User: The target is a DUF386 domain-containing protein from Negativicutes: MIYGNIHQQETYEFLPAAIRRCLTFARTPEFAALATGSHPIEGKECFVNIASYTTKPEAECSWEAHKDYLDIHILSEGSEYIDIAFLENMKLGAYHKDSDYQEVTGKSQARVLLQPGDFLICFPEDGHKPGIAAETPAPLKKGIFKVRI
The starting binder is a 124-residue nanobody: QVQLVESGGGLVQAGGSLKVSCAASGRGVSGLDFAWFRQAPGKEREFVSGIARNHMEFYADSVKGRFTISRDNTKNTVSLQMDSLKPEDTAVYYCAAKRFSPQFFADEDDADYWGQGTQVTVSS

Backbone model:
């Protein structure tokens, strides 16, 4: 997993081109203006899910991981905590291949705060629990980029 | 196949509340993402709110903070609690479903199944 900010462009030049294109797009007004829903960037190889929702207490949030795609969570409005853990330290439940959704349970190893422009890259070995309220439940808007591995 | 049946529509005064429900039945209903769409007279159908099987919720900006979507997997029902209703919320509300994918369900063209709709009328 990689925690960073989209405005630190030089810092992340080492990343694969597919990821860098997502970060470059995230800096544009077009990204900030995307409506809730799914938007293709390169067909099914790369797309972004735009989510607008209210954060919740940690106990109401769910762990997840993915096998076919990596995630890039990039906040445009509001804030959230995302809990993270390596999957080897977690208990795996069912894998839902059609949605590329791995059910995960276990204890958090770390917590990151995402603010507007912050990102978290989650690879297949990275369990993550997004949507956690930083103080009280509050609205946010974010993109979740999916890049096929 | 999957069938979706909406209920709970009606007439309500501005500022009031109403709950619409969608009963899903048939083979494979546990593998579906659900969304509510609405169509006002003379307008195109528009996304209102969606909920994935993992309970991730998302909303159109026009209803965020006023509407709450929920899902009961044991009853195979999806509900939309609509608070602080405005005359602009007057529409036929449609339940829609799409088989799971990594893409969020908010585009009506992606729907695999549709309900018949339920009328919601908000008077001033």
């Amino acid at each position: 997993m990689i925690y960073g900010n989209i405005h630190q462009q030089e810092t992340y030049e080492f990343l694969p081109a597919a990821i860098r294109r997502c970060l470059t797009f995230a800096r544009t007004p077009e990204f900030a203006a995307l409506a809730t829903g799914s938007h293709p960037i390169e067909g099914k190889e790369c797309f972004v899910n735009i989510a607008s929702y209210t954060t919740k207490p940690e106990a109401e949030c769910s762990w997840e991981a993915h096998k076919d795609y990596l995630d890039i969570h990039i906040l445009s409005e509001g804030s959230e905590y995302i809990d993270i853990a390596f999957l080897e330290n977690m208990k795996l439940g069912a894998y839902h291949k059609d949605s590329d959704y791995q059910e995960v349970t276990g204890k958090s190893q770390a917590r990151v705060l995402l603010q507007p422009g912050d990102f978290l890259i989650c690879f297949p070995e990275d369990g993550h629990k997004p949507g956690i309220a930083a103080e009280t439940p509050a609205p946010l808007k974010k993109g979740i980029f999916k890049v096929r591995i | 196949q999957v069938q979706l049946v909406e209920s709970g529509g009606g007439l309500v005064q501005a500022g009031g509340s109403l709950k619409v429900s969608c009963a899903a039945s048939g083979r494979g209903v546990s593998g579906l993402d659900f969304a509510w769409f609405r169509q006002a007279p003379g307008k195109e159908r528009e996304f209102v709110s969606g909920i994935a099987r993992n309970h991730m919720e998302f909303y159109a900006d026009s209803v965020k903070g006023r509407f709450t979507i929920s899902r009961d997997n044991t009853k195979n029902t999806v509900s939309l609690q609509m608070d602080s209703l405005k005359p602009e919320d007057t529409a036929v509300y449609y339940c829609a479903a799409k088989r799971f994918s990594p893409q969020f369900f908010a585009d009506e063209d992606d729907a695999d199944y549709w309900g018949q709709g339920t009328q919601v009328t908000v008077s001033s």
Where do they meet?

Advisor: Nothing here is measured; the structures and outcomes all come from computational prediction. Numbering is sequential along each chain, not by an antibody scheme. The binder's CDR2 and nearby framework meet target T36, S52, K56, H96 and Y101. Its CDR3 lies against target G37, S38, F47, N49 to A51, Y69, D98 and S99. Each round compares one substitution in the binder with the reference, the best design so far.

User: Is the F58->R variant worse at binding than the starting design?

Advisor: Yes, it is predicted to be far worse. F58 in CDR2 rests against target T36, whereas the arginine variant has no reliable placement on the target. A flexible, charged chain may be a poor substitute for a flat ring here.

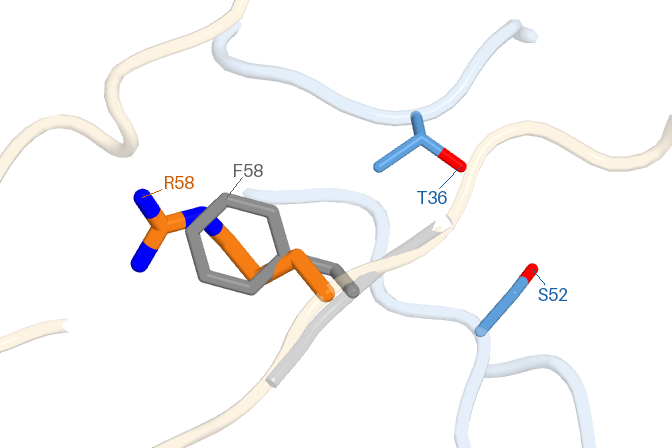
F58->R near target T36 and S52, with the old side chain gray, the new one orange and target residues blue. Throughout, dashed lines are the polar contacts of just the one model drawn; only those that persist from model to model count as bonds in the text.

User: What's P102->N likely to do to binding?

Advisor: Likely nothing, so the reference stays. P102 in CDR3 touches target F47, Y69 and S99, and its backbone hydrogen-bonds to N49. Asparagine keeps all of this except Y69, while binder F100 loses contact with target D98. Those losses appear tolerable.

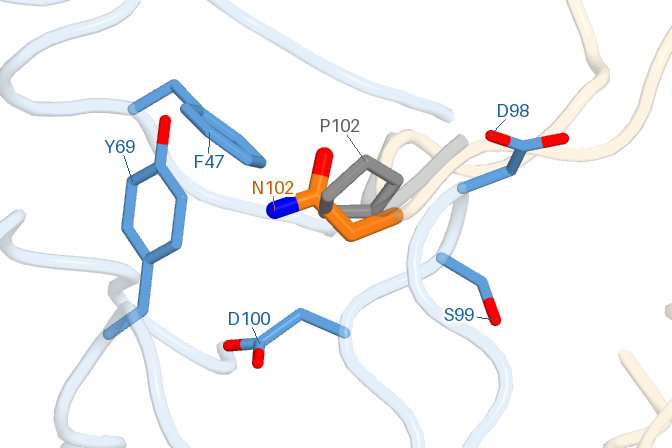
P102->N among target F47, Y69, D98, S99 and D100.

User: Should I prioritize S101->R when choosing which binders to make?

Advisor: No, deprioritize it; predicted binding falls sharply. S101 in CDR3 only grazes target D98 and S99, yet with arginine no convincing complex emerges. A positive charge beside an aspartate looks attractive, but there may be no room for it.

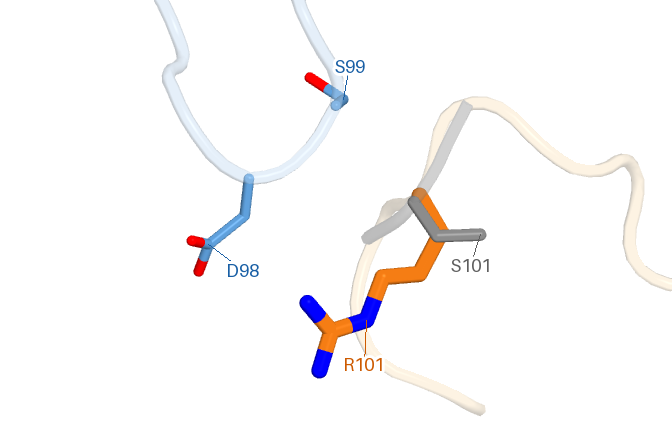
S101->R beside target D98 and S99.

User: Is the P102->T variant a worse binder than the reference?

Advisor: Yes, much worse in the prediction. Proline's contacts with target F47, Y69, S99 and N49 give way to an uncertain arrangement. Threonine branches next to the backbone, which might disturb a loop shape that proline and asparagine both allow.

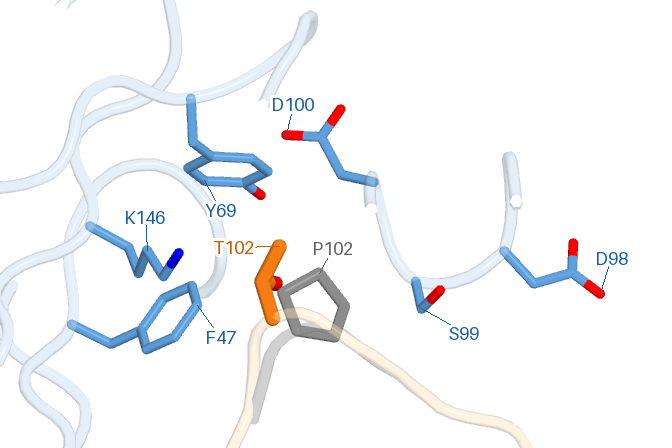
P102->T with target F47, Y69, S99 and K146.

User: What's S101->N likely to do?

Advisor: Likely diminish binding greatly. Serine's light touch on target D98 and S99 is replaced by no dependable fit at all. Asparagine is neutral and much smaller than arginine, so even modest extra bulk may be too much here.

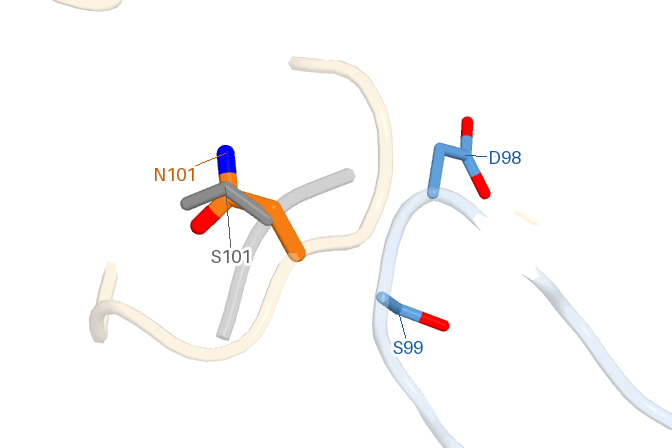
S101->N next to target D98 and S99.

User: Should I prioritize S101->P?

Advisor: No; expected binding drops steeply. The binder no longer settles clearly on the target, which serine's faint contacts with target D98 and S99 do not explain. Proline removes a backbone NH and restricts the chain just before binder P102, possibly distorting CDR3.

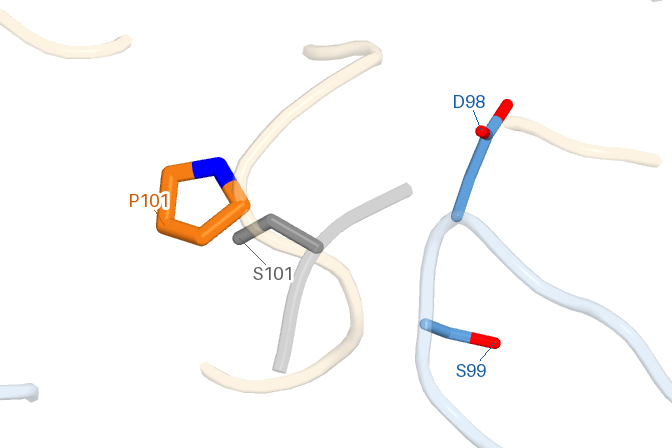
S101->P laid onto the earlier design's pose, near target D98 and S99.

User: Does the F58->H variant bind worse than the reference?

Advisor: No, it is predicted to be equivalent, and F58 stays. Histidine leans on target T36 as phenylalanine does. Taken with the arginine result, this suggests that a flat ring suits the spot and that some polarity is acceptable.

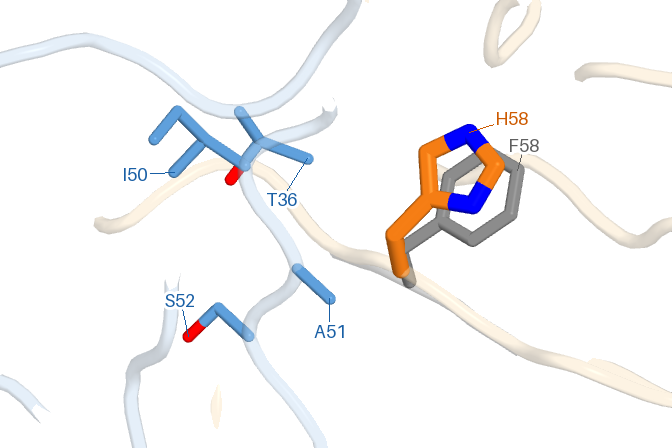
F58->H with target T36, I50, A51 and S52.

User: What's P102->A likely to do to binding?

Advisor: Likely weaken it a great deal. Proline nestles against target F47, Y69 and S99, but the alanine variant cannot be placed with confidence. A methyl group may offer too little contact or loop support, though why asparagine alone substitutes well is unclear.

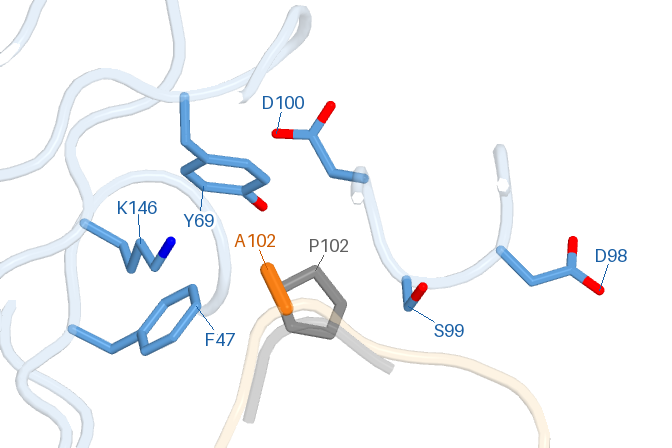
P102->A among target F47, Y69, S99 and K146.

User: Does Y59->L deserve priority?

Advisor: No, deprioritize it; computed binding falls. Both residues at this CDR2 position make the same backbone hydrogen bonds, to target T36 and to the backbone of target S52. The contacts therefore don't explain the decline; tyrosine may help support the nanobody's own structure.

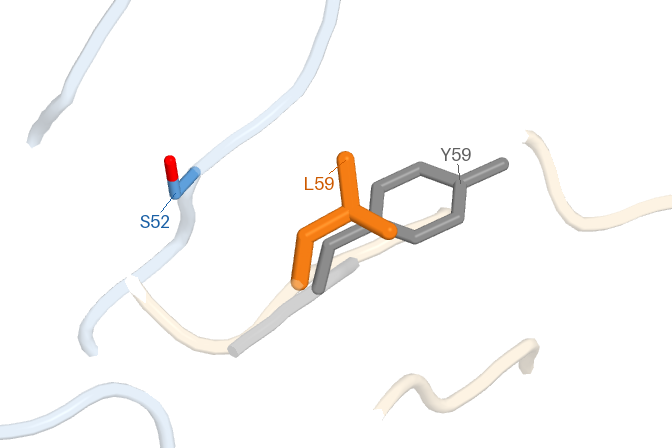
Y59->L beside target S52.

User: Is the E57->V variant worse at binding the target?

Advisor: Yes, it is modelled as far worse. E57 in CDR2 forms a salt bridge with target K56. Uncharged valine cannot, and the variant finds no trustworthy position, suggesting that the charge pair helps anchor CDR2.

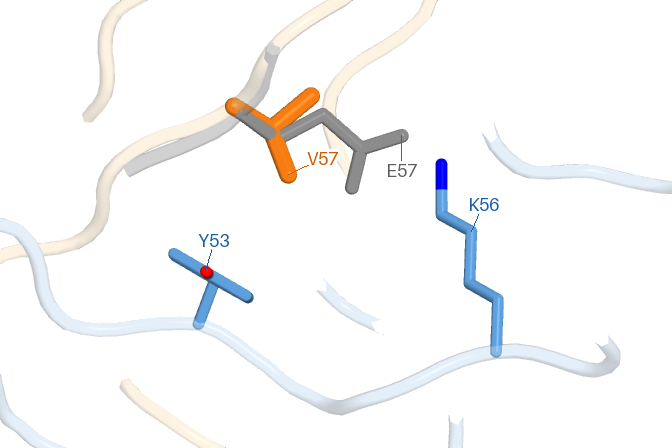
E57->V laid onto the earlier design's pose, near target Y53 and K56.

User: What's the likely effect of F104->N?

Advisor: A large loss of predicted binding. F104 in CDR3 covers target G37, N49, I50 and A51, with a backbone hydrogen bond to N49. With asparagine the complex is poorly defined, probably because a small polar group cannot replace that hydrophobic packing.

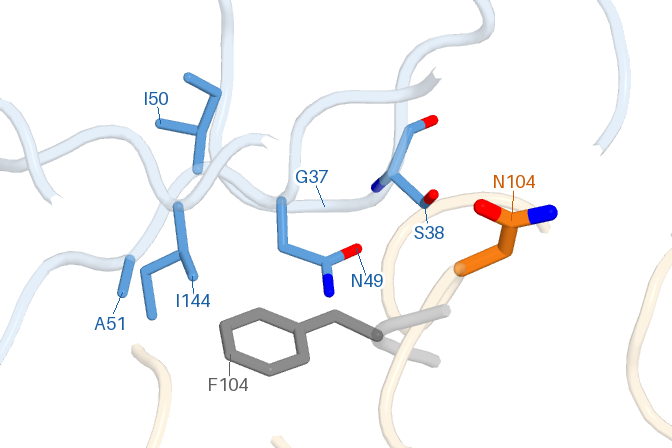
F104->N laid onto the earlier design's pose, near target G37, N49, I50 and A51.

User: Should I prioritize N54->R?

Advisor: Yes, prioritize it; predicted binding rises, and this variant becomes the reference. N54 in CDR2 touches target Y101, while arginine has no consistent partner in this round. Elsewhere, binder H55 gains contact with target S62, and binder F104 loses target I50. The binder may sit a little differently, but these contacts give no clear reason for the gain.

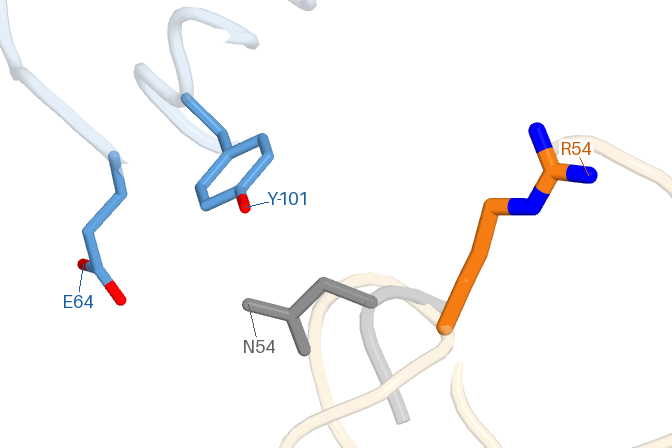
N54->R with target E64 and Y101.

User: Is the F104->L variant worse at binding than this reference?

Advisor: No, it is predicted to be better, so L104 joins R54 in the reference. Leucine keeps the packing against target G37 and N49 and the backbone hydrogen bond to N49. It also reaches A51, which phenylalanine touches in the starting design but not in this comparison. Binder H55 loses its contact with target S62. A smaller, still hydrophobic side chain seems to fit this patch more comfortably.

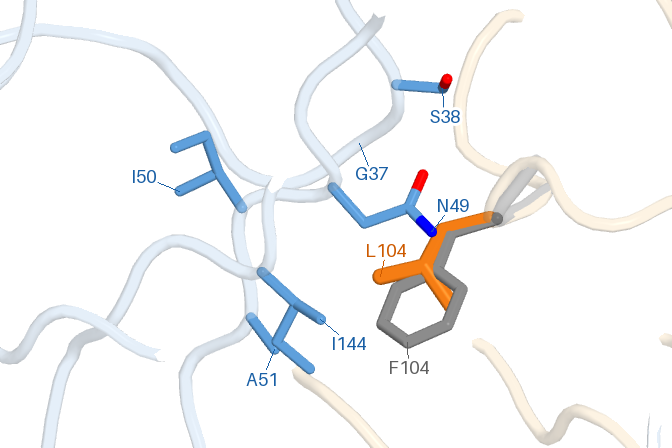
F104->L against target G37, N49, I50 and A51.

User: What's S101->K likely to do to binding?

Advisor: Likely diminish it severely. Like serine, lysine only brushes target D98 and S99, gaining no salt bridge, and binder F100 loses its contact with D98. With arginine, asparagine and proline also faring badly, the loop may depend on serine's small size or backbone freedom.

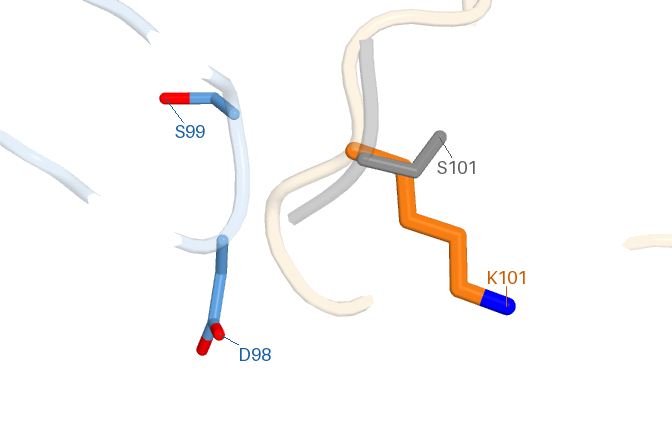
S101->K near target D98 and S99.

User: Should L104->W be a priority?

Advisor: No; modelled binding falls a long way. Leucine fits against target G37, N49 and A51, whereas tryptophan yields no credible complex. Its double ring is probably too large for this patch.

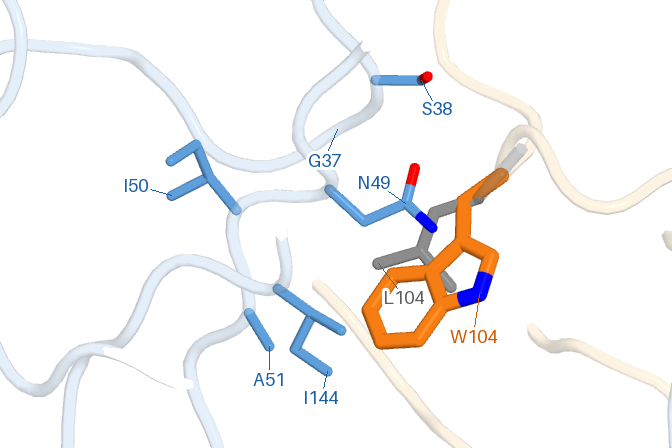
L104->W with target G37, N49, A51 and I144.

User: Is the L104->S variant a worse binder than the reference?

Advisor: Yes, by a wide predicted margin. In place of leucine's packing on target G37, N49 and A51, the binder's whole position becomes uncertain. As with asparagine, a small polar side chain seems unable to cover this surface.

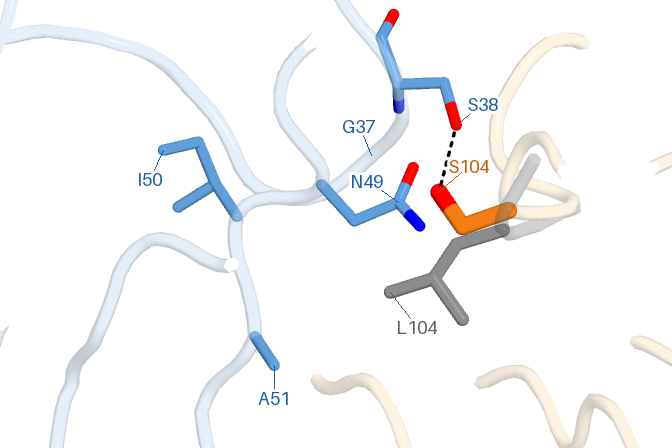
L104->S beside target G37, N49, I50 and A51.

User: What's F100->A likely to do to binding?

Advisor: Likely enhance it, and A100 is carried into the reference. F100 in CDR3 presses against target D98, while alanine only skims D98 and S99. Binder K64, in the framework, gains contact with target P139. A bulky hydrophobic ring may be a poor neighbour for aspartate, and trimming it may let the binder seat better.

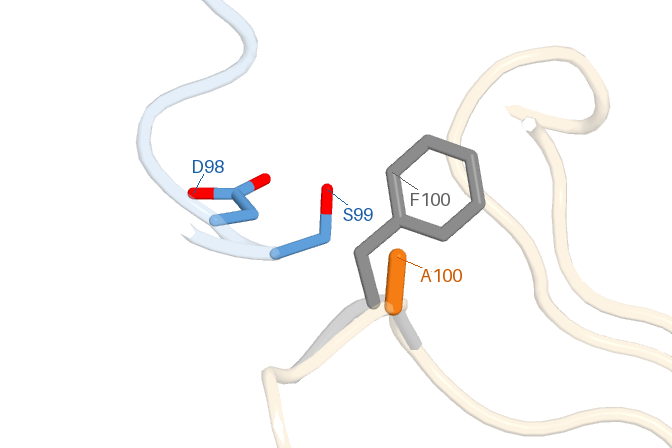
F100->A next to target D98 and S99.

User: Should I prioritize R53->Y?

Advisor: There is no particular reason to; predicted binding is about unchanged, and R53 stays. In CDR2, arginine's hydrogen bond to target H96 gives way to tyrosine packing on the same residue. Binder R54 gains a salt bridge with target E103, and binder M56 touches target Y53. These additions may simply offset the lost hydrogen bond.

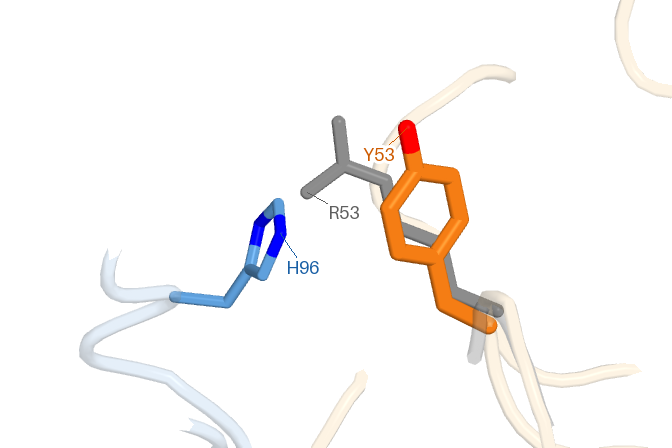
R53->Y beside target H96.

User: Which design comes out best overall?

Advisor: The one carrying N54->R, F104->L and F100->A, which is predicted to bind far better than the start: QVQLVESGGGLVQAGGSLKVSCAASGRGVSGLDFAWFRQAPGKEREFVSGIARRHMEFYADSVKGRFTISRDNTKNTVSLQMDSLKPEDTAVYYCAAKRASPQLFADEDDADYWGQGTQVTVSS

Its interface is modelled with confidence. In this complex, binder R54 rests on target Y101, binder D61 hydrogen-bonds to target S52, and binder K64 forms a salt bridge with target E77.

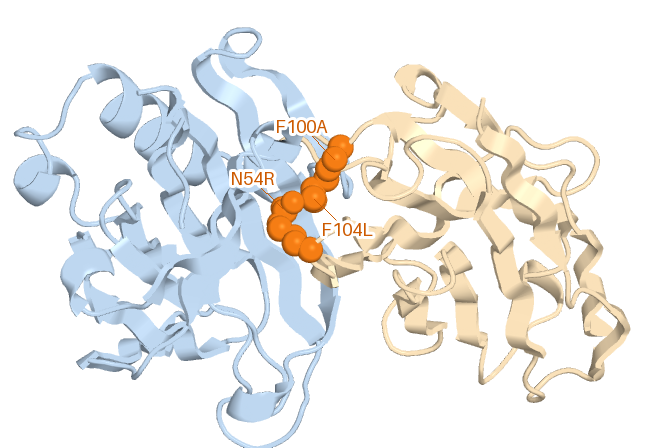
The whole final complex, with the target pale blue, the binder pale orange and the substituted side chains R54, A100 and L104 as orange spheres.

User: What does this target want from a binder?

Advisor: In CDR3, the predictions favor a medium-sized hydrophobic residue at 104, against target G37, N49 and A51. Leucine beats phenylalanine, while tryptophan, asparagine and serine fare badly. They favor alanine over phenylalanine at 100, serine at 101, and proline or asparagine at 102, rather than threonine or alanine. The backbones of 102 and 104 both hydrogen-bond to target N49.

In CDR2, they favor glutamate at 57 facing target K56, and a flat ring rather than arginine at 58, on target T36. Tyrosine is preferred to leucine at 59, whose backbone pairs with target S52. Arginine does better than asparagine at 54, and either arginine or tyrosine serves at 53 against target H96. Binder F47, D61, K64 and Q103 also make contact, but no substitution tests them.

The predictions argue against removing the charge at 57, or adding a positive charge at 101 just because target D98 is close. They also warn against treating a residue with little target contact as free to change: every replacement tried for binder S101 costs heavily.